The binder covers a largely helical surface of 7,8-dihydroneopterin aldolase from Verrucomicrobiota, where arginines and acidic side chains lie among aromatic rings.

Target sequence: MNDMIEINDLEVHFKVGVPDEERAVAQKLLITIRLYLDFEQAASTDDLNHTIDYYRLTRDLIEWGNHREWKLIETLASHIAEWVLRDFQPARVEIQIKKFILPDTQFVGVSIERSRQ

The binder is a nanobody that starts as: EVQLVESGGGLVQPGGSLRLSCAASGFDFGEYLMSWVRQAPGKGLEWVAVIFSIRGSTDYVDSVKGRFTISRDNAKKSLYLQMNSLRAEDTAVYYCARGGGIYEGDGGGGLGVRGQGTLVTVSS

In silico complex, binder last:
């Protein structure tokens, strides 16, 4: 299925990085989340219970990540995908994270895709 | 007015157990993720555990995995922390928090929504 909700470039300030000094201070990341689900029931009922509450998803992500640390943005992306699949139950999720630590590039990023099984 | 009131702390021997409770009022409890954070003597705040709002997924700091269990009862507007196999390094004031609980910042409005805390002392 190709129906999806996109949360594009959600700005967060999380503690990430392998070196301790990099991880000690929150840094800007841009997180894109694509949630794949069939819109048919939501469209026929106009009912929030048949779709994904992206407002709660983004708020909870920010609040969780503000006190949590990760060394790798690959790990962060994987943890977000696992949580989203478990709690919001899309058929499929895509996560992209952009990190702006290197001065000579626009960003370093990771992209992952996970499906409910 | 948002209020969070922790209880259940006390003195316990290593290897023992305690169950902390937090009574919440003044907000829609079921809409928010909830956390336990702690502050050991002379240390900064450390996040301990979180329970998410929609289907109750949980996450823990590595040092407590397998020993602590966070849970919630939305009907009673209550948050719990079951602490088993307690160690001396678990000695801290434990705080119930709405949201992440450590930082005044994104989403928190600079006020931080935490209770007054409950002291857990693990000592022989």
């Amino acid at each position: 299925m190709n129906d999806m909700i996109e949360i594009n470039d959600l700005e967060v300030h999380f503690k990430v990085g392998v070196p301790d000094e990099e991880r000690a201070v929150a840094q800007k990341l841009l997180i894109t989340i694509r949630l794949y689900l069939d819109f048919e029931q939501a469209a026929s009922t106009d009912d929030l219970n048949h779709t994904i509450d992206y407002y709660r998803l983004t708020r909870d992500l920010i609040e969780w990540g503000n006190h949590r640390e990760w060394k790798l943005i690959e790990t962060l992306a994987s943890h977000i995908a696992e949580w989203v699949l478990r709690d919001f139950q899309p058929a499929r999720v895509e996560i992209q994270i952009k990190k702006f630590i290197l001065p000579d590039t626009q960003f370093v990023g990771v992209s992952i895709e996970r499906s409910r099984q | 007015e948002v209020q969070l009131v922790e209880s259940g702390g006390g003195l316990v021997q290593p290897g023992g157990s305690l169950r902390l409770s937090c009574a919440a009022s003044g907000f829609d409890f079921g809409e928010y993720l909830m956390s336990w954070v702690r502050q050991a003597p002379g240390k900064g705040l450390e996040w301990v555990a979180v329970i998410f709002s929609i289907r109750g997924s949980t996450d823990y700091v590595d040092s407590v995995k397998g020993r602590f269990t966070i849970s919630r009862d939305n009907a009673k507007k209550s948050l719990y922390l079951q602490m088993n196999s307690l160690r001396a390094e678990d000695t801290a004031v434990y705080y119930c928090a709405r949201g992440g609980g450590i930082y005044e910042g994104d989403g928190g409005g600079g006020l931080g929504v935490r209770g007054q805390g409950t002291l857990v002392t693990v000592s022989s």

All structures and outcomes are computed rather than measured, so scoring above or below refers to how a model rates the predicted interface. Numbering is sequential along each chain and follows no antibody scheme. Substitutions are always in the binder, and each variant is built on and compared with the baseline, the best design so far.

## Variant 1: positions 33 and 53

Leu33→Val/Ser53→Tyr scores far below the starting baseline. Leu33 in CDR1 lies against target Asp60, Glu63 and Trp64, while Ser53 in CDR2 hydrogen-bonds to target Arg56 and Asp60. The variant has no reliable pose, so lost reach at 33 and crowding at 53 are only possible explanations.

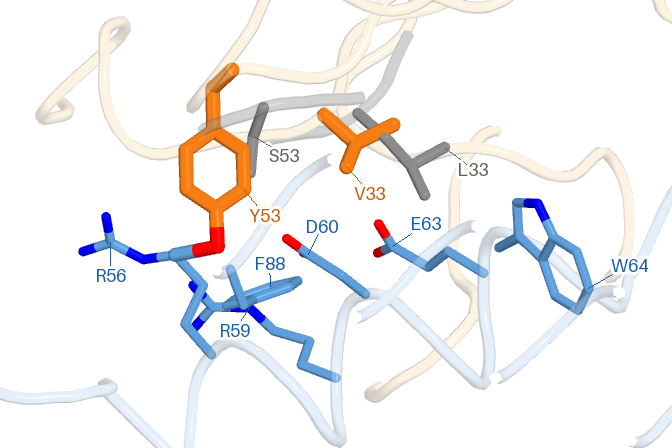
Ser53→Tyr and Leu33→Val, with old side chains gray, new ones orange, and target residues including Arg56, Asp60, Glu63 and Trp64 blue. In every panel, a dashed line is a polar contact in that particular model; the text goes by what most predictions agree on, which may be fewer bonds.

## Variant 2: positions 53 and 102

Ser53→Gly/Ile102→Thr scores about level with the baseline and is not kept. Glycine gives up the serine's hydrogen bonds, and in CDR3 threonine only grazes target His67, where isoleucine packs. Neither original side chain appears essential, unless the two changes offset each other.

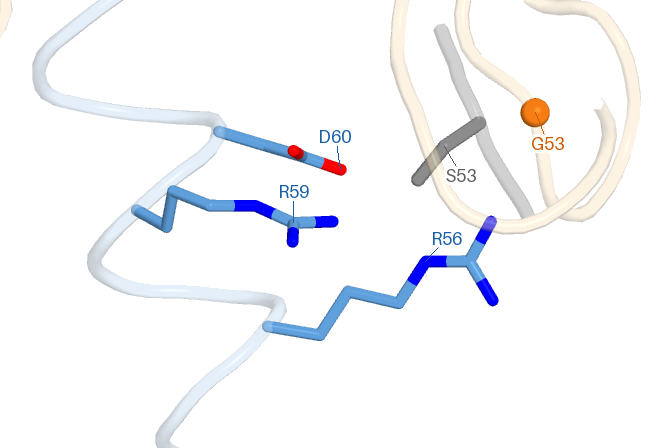
Ser53→Gly beside target Arg56, Arg59 and Asp60.

## Variant 3: positions 56 and 100

With Gly56→Arg/Gly100→Leu, the design scores far below the baseline. Gly56 in CDR2 brushes target Asp87, and Gly100 in CDR3 brushes target Glu63 and His67. The variant cannot be placed with confidence. Either large side chain might crowd the interface or disturb a loop shape that glycine allows.

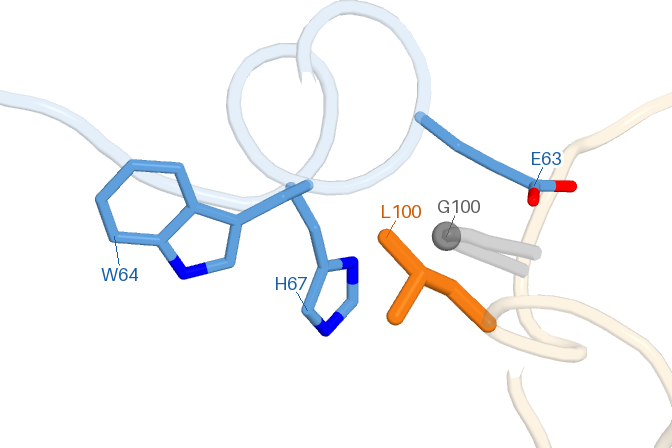
Gly100→Leu with target Glu63, Trp64 and His67.

## Variant 4: position 52

Phe52→Leu alone scores far below the baseline. The CDR2 phenylalanine rests against target Asp60, Trp64 and Trp83, and with leucine no dependable pose remains. Since leucine is also hydrophobic, the two tryptophans probably call for the size and flat face of a ring.

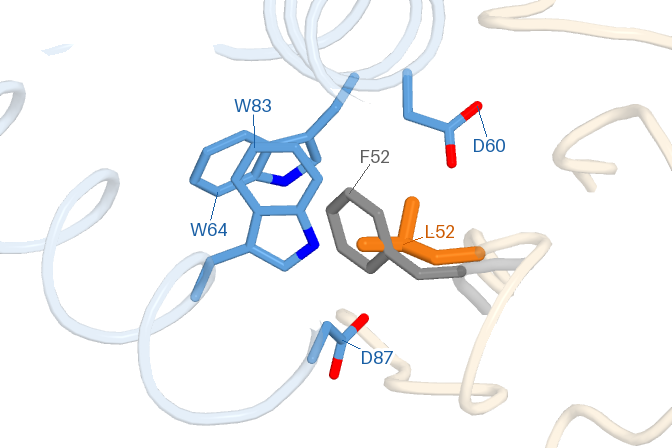
Phe52→Leu with target Asp60, Trp64, Trp83 and Asp87.

## Variant 5: positions 31 and 50

Glu31→Val/Val50→Ile scores above the baseline, and both substitutions carry forward. In CDR1, Val31 trades a salt bridge with target Arg56 for packing against it, keeping the backbone hydrogen bond to target Arg59. In CDR2, Val50 hardly reaches target Trp64, whereas the longer Ile50 packs against both it and His67.

Binder Ile54 also gains contact with target Asp87, while binder Ile102 loses its packing against target His67. Fuller nonpolar packing plausibly explains the gain, but neither substitution can be credited alone.

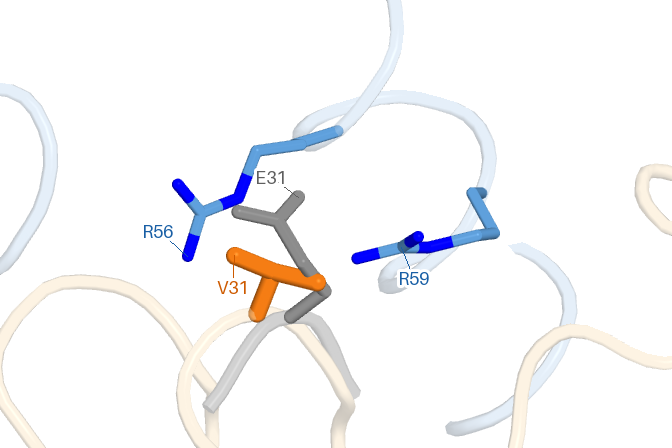
Glu31→Val beside target Arg56 and Arg59.

## Variant 6: positions 32 and 35

The CDR1 pair Tyr32→Pro/Ser35→Gly scores below the new baseline. Tyr32 leans on target Arg59 and Ser35 skims target His67, but neither replacement holds a steady contact. Binder Val31, Ile50 and Ile54 each lose some packing too. New backbone hydrogen bonds from binder Gly100 and Leu111 to target Glu63, plus Leu111 packing against target His67, apparently do not compensate.

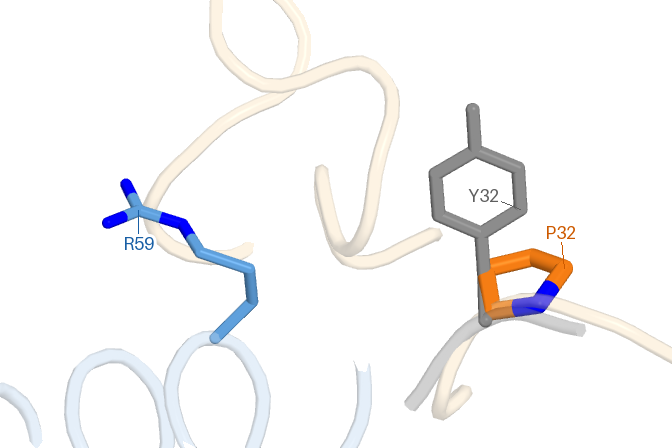
Tyr32→Pro next to target Arg59.

## Variant 7: positions 30 and 57

Gly30→Ser/Ser57→Gly scores far below the baseline. Position 30 in CDR1 loses its faint contact with target Arg56. In CDR2, Ser57's hydrogen bond to target Asp87 gives way to glancing contact with Arg86 and Asp87. Packing is also lost between binder Ile50 and target His67, and between binder Phe52 and target Asp60, suggesting that one or both changes unsettle CDR2.

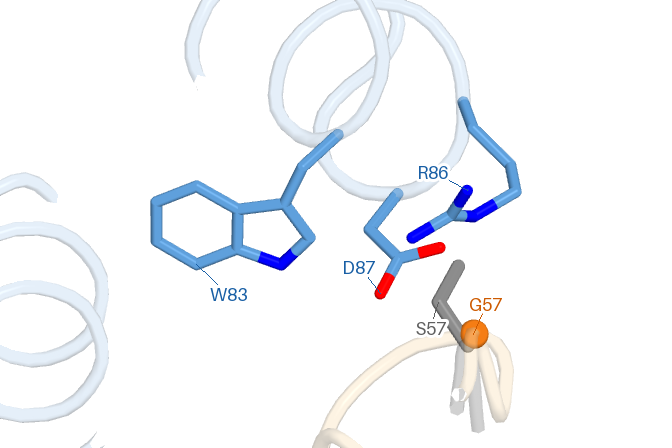
Ser57→Gly with target Trp83, Arg86 and Asp87.

## Variant 8: positions 100 and 104

In CDR3, Gly100→Asp/Glu104→Ser scores above the baseline and replaces it. Like the glycine, Asp100 only brushes target Arg59 and Glu63, and position 104 has no stable contact before or after. The new interaction is a backbone hydrogen bond from binder Gly101 to target Glu63, so the benefit may come indirectly, through loop shape or the relocated negative charge.

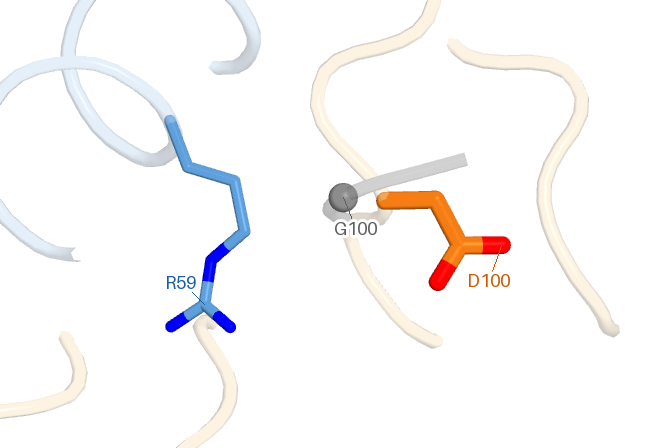
Gly100→Asp near target Arg59.

## Variant 9: positions 33 and 55

Combining Leu33→Gly/Arg55→Asn gives a design that scores far below the baseline. Leu33 packs against target Asp60 and Glu63, while Arg55 in CDR2 lies along target Asp87 and Gln89, hydrogen-bonding to Gln89 and the Asp87 backbone. No trustworthy pose emerges, perhaps because the shorter replacements cannot reach those partners.

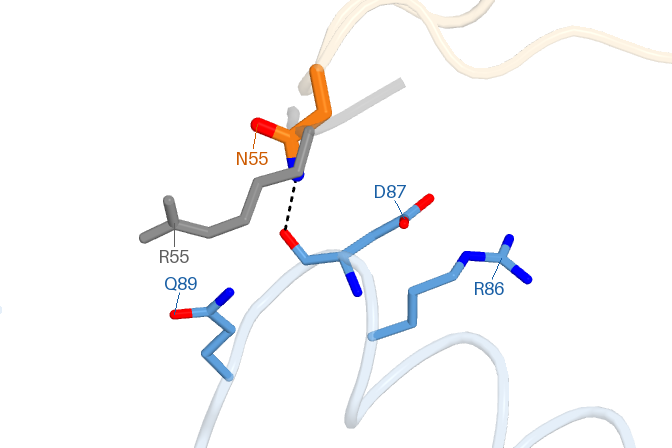
Arg55→Asn with target Arg86, Asp87 and Gln89.

## Variant 10: position 54

Ile54→Val scores above the baseline and is kept. One carbon smaller, this CDR2 side chain still packs against target Arg56 and Phe88 but no longer against Asp87. Valine may fit more comfortably beside that carboxylate, though the contacts alone do not explain the gain.

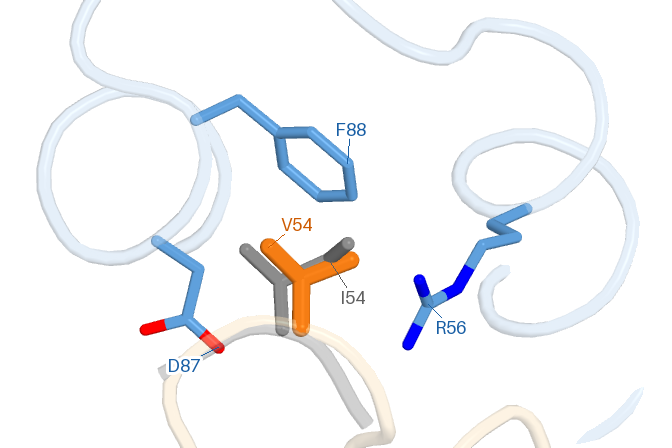
Ile54→Val with target Arg56, Asp87 and Phe88.

## Variant 11: positions 30 and 52

Gly30→Lys/Phe52→Asp scores far below the updated baseline. Beforehand, the Gly30 backbone hydrogen-bonds to target Arg56, and Phe52 sits against target Asp60, Trp64 and Trp83. Afterward the pose is uncertain. Exchanging the ring for a negative charge near Asp60 is a likely cause, consistent with variant 4, although lysine near target Arg56 could contribute.

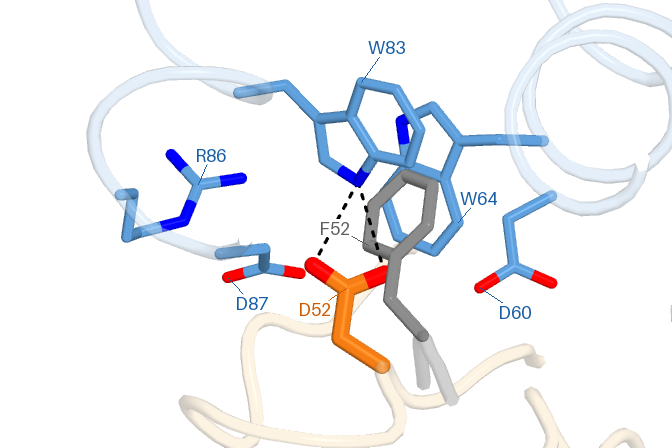
Phe52→Asp among target Asp60, Trp64, Trp83, Arg86 and Asp87.

## Variant 12: position 99

On its own, Gly99→His in CDR3 scores far below the baseline. Histidine forms a hydrogen bond to target Glu63, which glycine scarcely contacts. However, backbone hydrogen bonds disappear between binder Gly30 and target Arg56, and between binder Ser53 and target Arg56 and Asp60. The added bulk seems to shift the binder at a cost that outweighs the local bond.

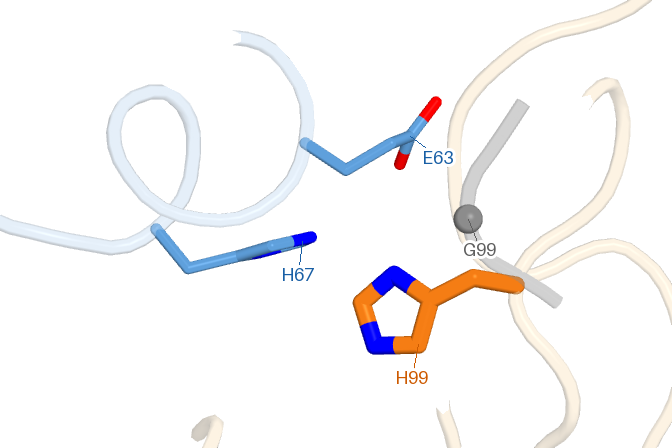
Gly99→His beside target Glu63 and His67.

## Variant 13: positions 53 and 108

The pair Ser53→Trp/Gly108→Asn scores far below the baseline. Ser53 makes side-chain and backbone hydrogen bonds with target Arg56 and Asp60, while Gly108 in CDR3 skims target Ala26 and Asn66. The variant finds no convincing placement. Together with the tyrosine and glycine results, this suggests little room at 53, though each comes with a second substitution.

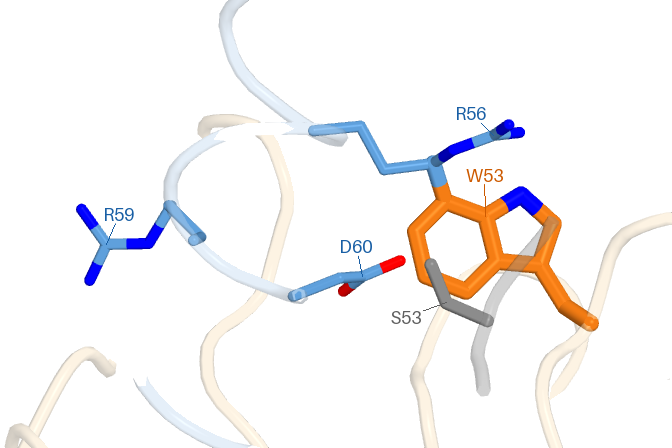
Ser53→Trp with target Arg56, Arg59 and Asp60.

## Variant 14: positions 54 and 57

Val54→Trp/Ser57→Tyr scores below the baseline. Trp54 keeps the packing against target Arg56 and Phe88 and adds Asp87. Tyr57 spreads over target Trp64, Glu82, Trp83 and Arg86 and retains the backbone bond to Asp87, but loses serine's side-chain bonds to Arg86 and Asp87.

Binder Tyr32 gains packing against target Arg59, and binder Arg55 a backbone bond to target Asp87, while binder Gly30 and Ser53 lose their backbone bonds. The extra contact appears to be a poor exchange for the original polar fit.

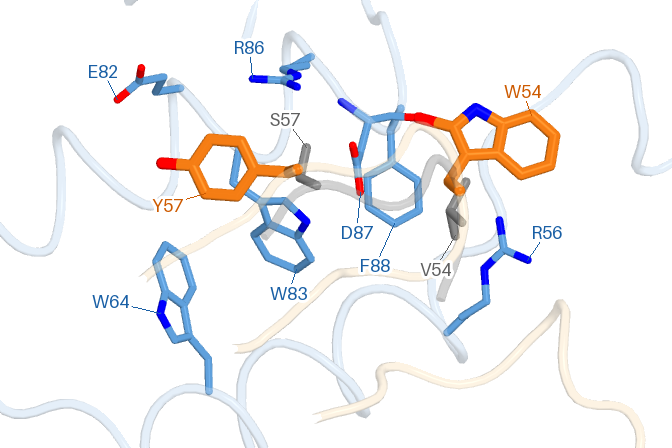
Ser57→Tyr and Val54→Trp with target residues including Arg56, Trp83, Arg86, Asp87 and Phe88.

## Variant 15: positions 33 and 59

With Leu33→Tyr/Asp59→Ala, the design scores far below the baseline. Leu33 rests on target Asp60 and Glu63. Binder Asp59 in CDR2 packs against and hydrogen-bonds to target Trp64, and forms a salt bridge with target Arg68. The new pose is unreliable, but alanine cannot make those polar bonds, and tyrosine may be too large at 33.

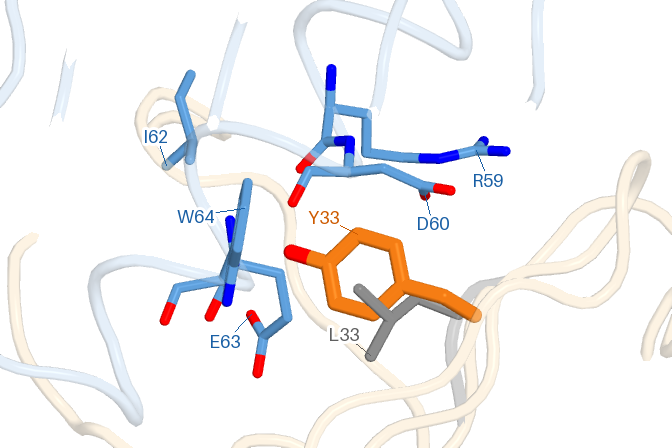
Leu33→Tyr laid onto the baseline's pose, with target residues including Asp60, Glu63 and Trp64.

## Variant 16: positions 33 and 57

Leu33→Lys/Ser57→Ile scores far below the baseline. Lysine could in principle pair with target Asp60 or Glu63, where leucine packs, yet no clear pose results. Burying its charge may be costly, and isoleucine lacks the hydroxyl that Ser57 offers target Arg86 and Asp87. The two effects cannot be separated.

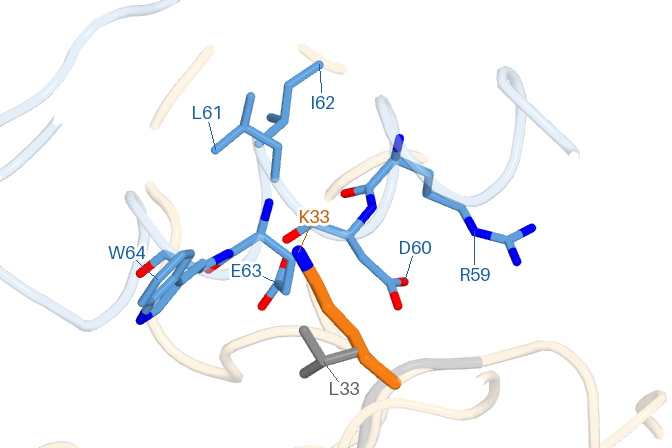
Leu33→Lys laid onto the baseline's pose, with target residues including Arg59, Asp60, Glu63 and Trp64.

## Variant 17: position 100

The reversion Asp100→Gly scores below the baseline. Glycine keeps a faint contact with target Glu63 but loses the one with Arg59, while binder Leu33 gains packing against target Trp64. Because binder Ser104 stays, this isolates a contribution from Asp100. Attraction to target Arg59 or a less flexible CDR3 could explain it, but the sparse contacts do not settle which.

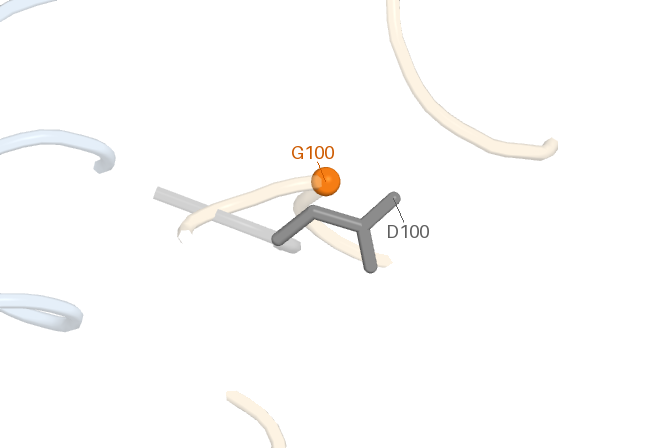
Asp100→Gly, with no target residue close enough to be drawn.

## The resulting design

The best design is variant 10, carrying Glu31→Val/Val50→Ile/Ile54→Val/Gly100→Asp/Glu104→Ser. It scores far above the start, and its interface is confidently predicted.

Final sequence: EVQLVESGGGLVQPGGSLRLSCAASGFDFGVYLMSWVRQAPGKGLEWVAIIFSVRGSTDYVDSVKGRFTISRDNAKKSLYLQMNSLRAEDTAVYYCARGDGIYSGDGGGGLGVRGQGTLVTVSS

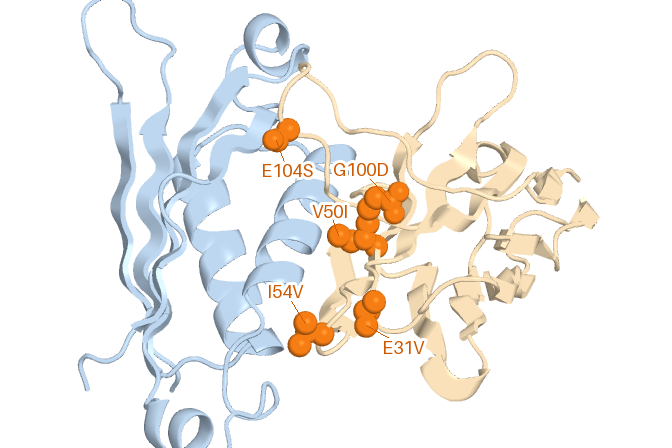
The whole final complex, with the target pale blue, the binder pale orange and the side chains that differ from the start as orange spheres.

The predictions favor an interface built around CDR2. The clearest preferences, each tested alone, are phenylalanine at 52 against target Trp64 and Trp83, compact valine at 54 against target Arg56 and Phe88, and glycine at 99 and aspartate at 100 in CDR3.

Paired substitutions give less certain support to aliphatic side chains at binder positions 31, 33 and 50, which cover target Arg56, Asp60, Glu63, Trp64 and His67. They also favor a small residue at 53, arginine at 55 and serine at 57 around target Asp87, and aspartate at 59 facing target Trp64 and Arg68.

The changes to avoid are removing the ring at 52, adding bulk at 99 and, more tentatively, enlarging 53, 54 or 57 or replacing binder Leu33. Predicted binding is better with modest adjustments that preserve the hydrogen bonds to target Arg56, Asp60 and Asp87 than with large side chains that add contacts at their expense.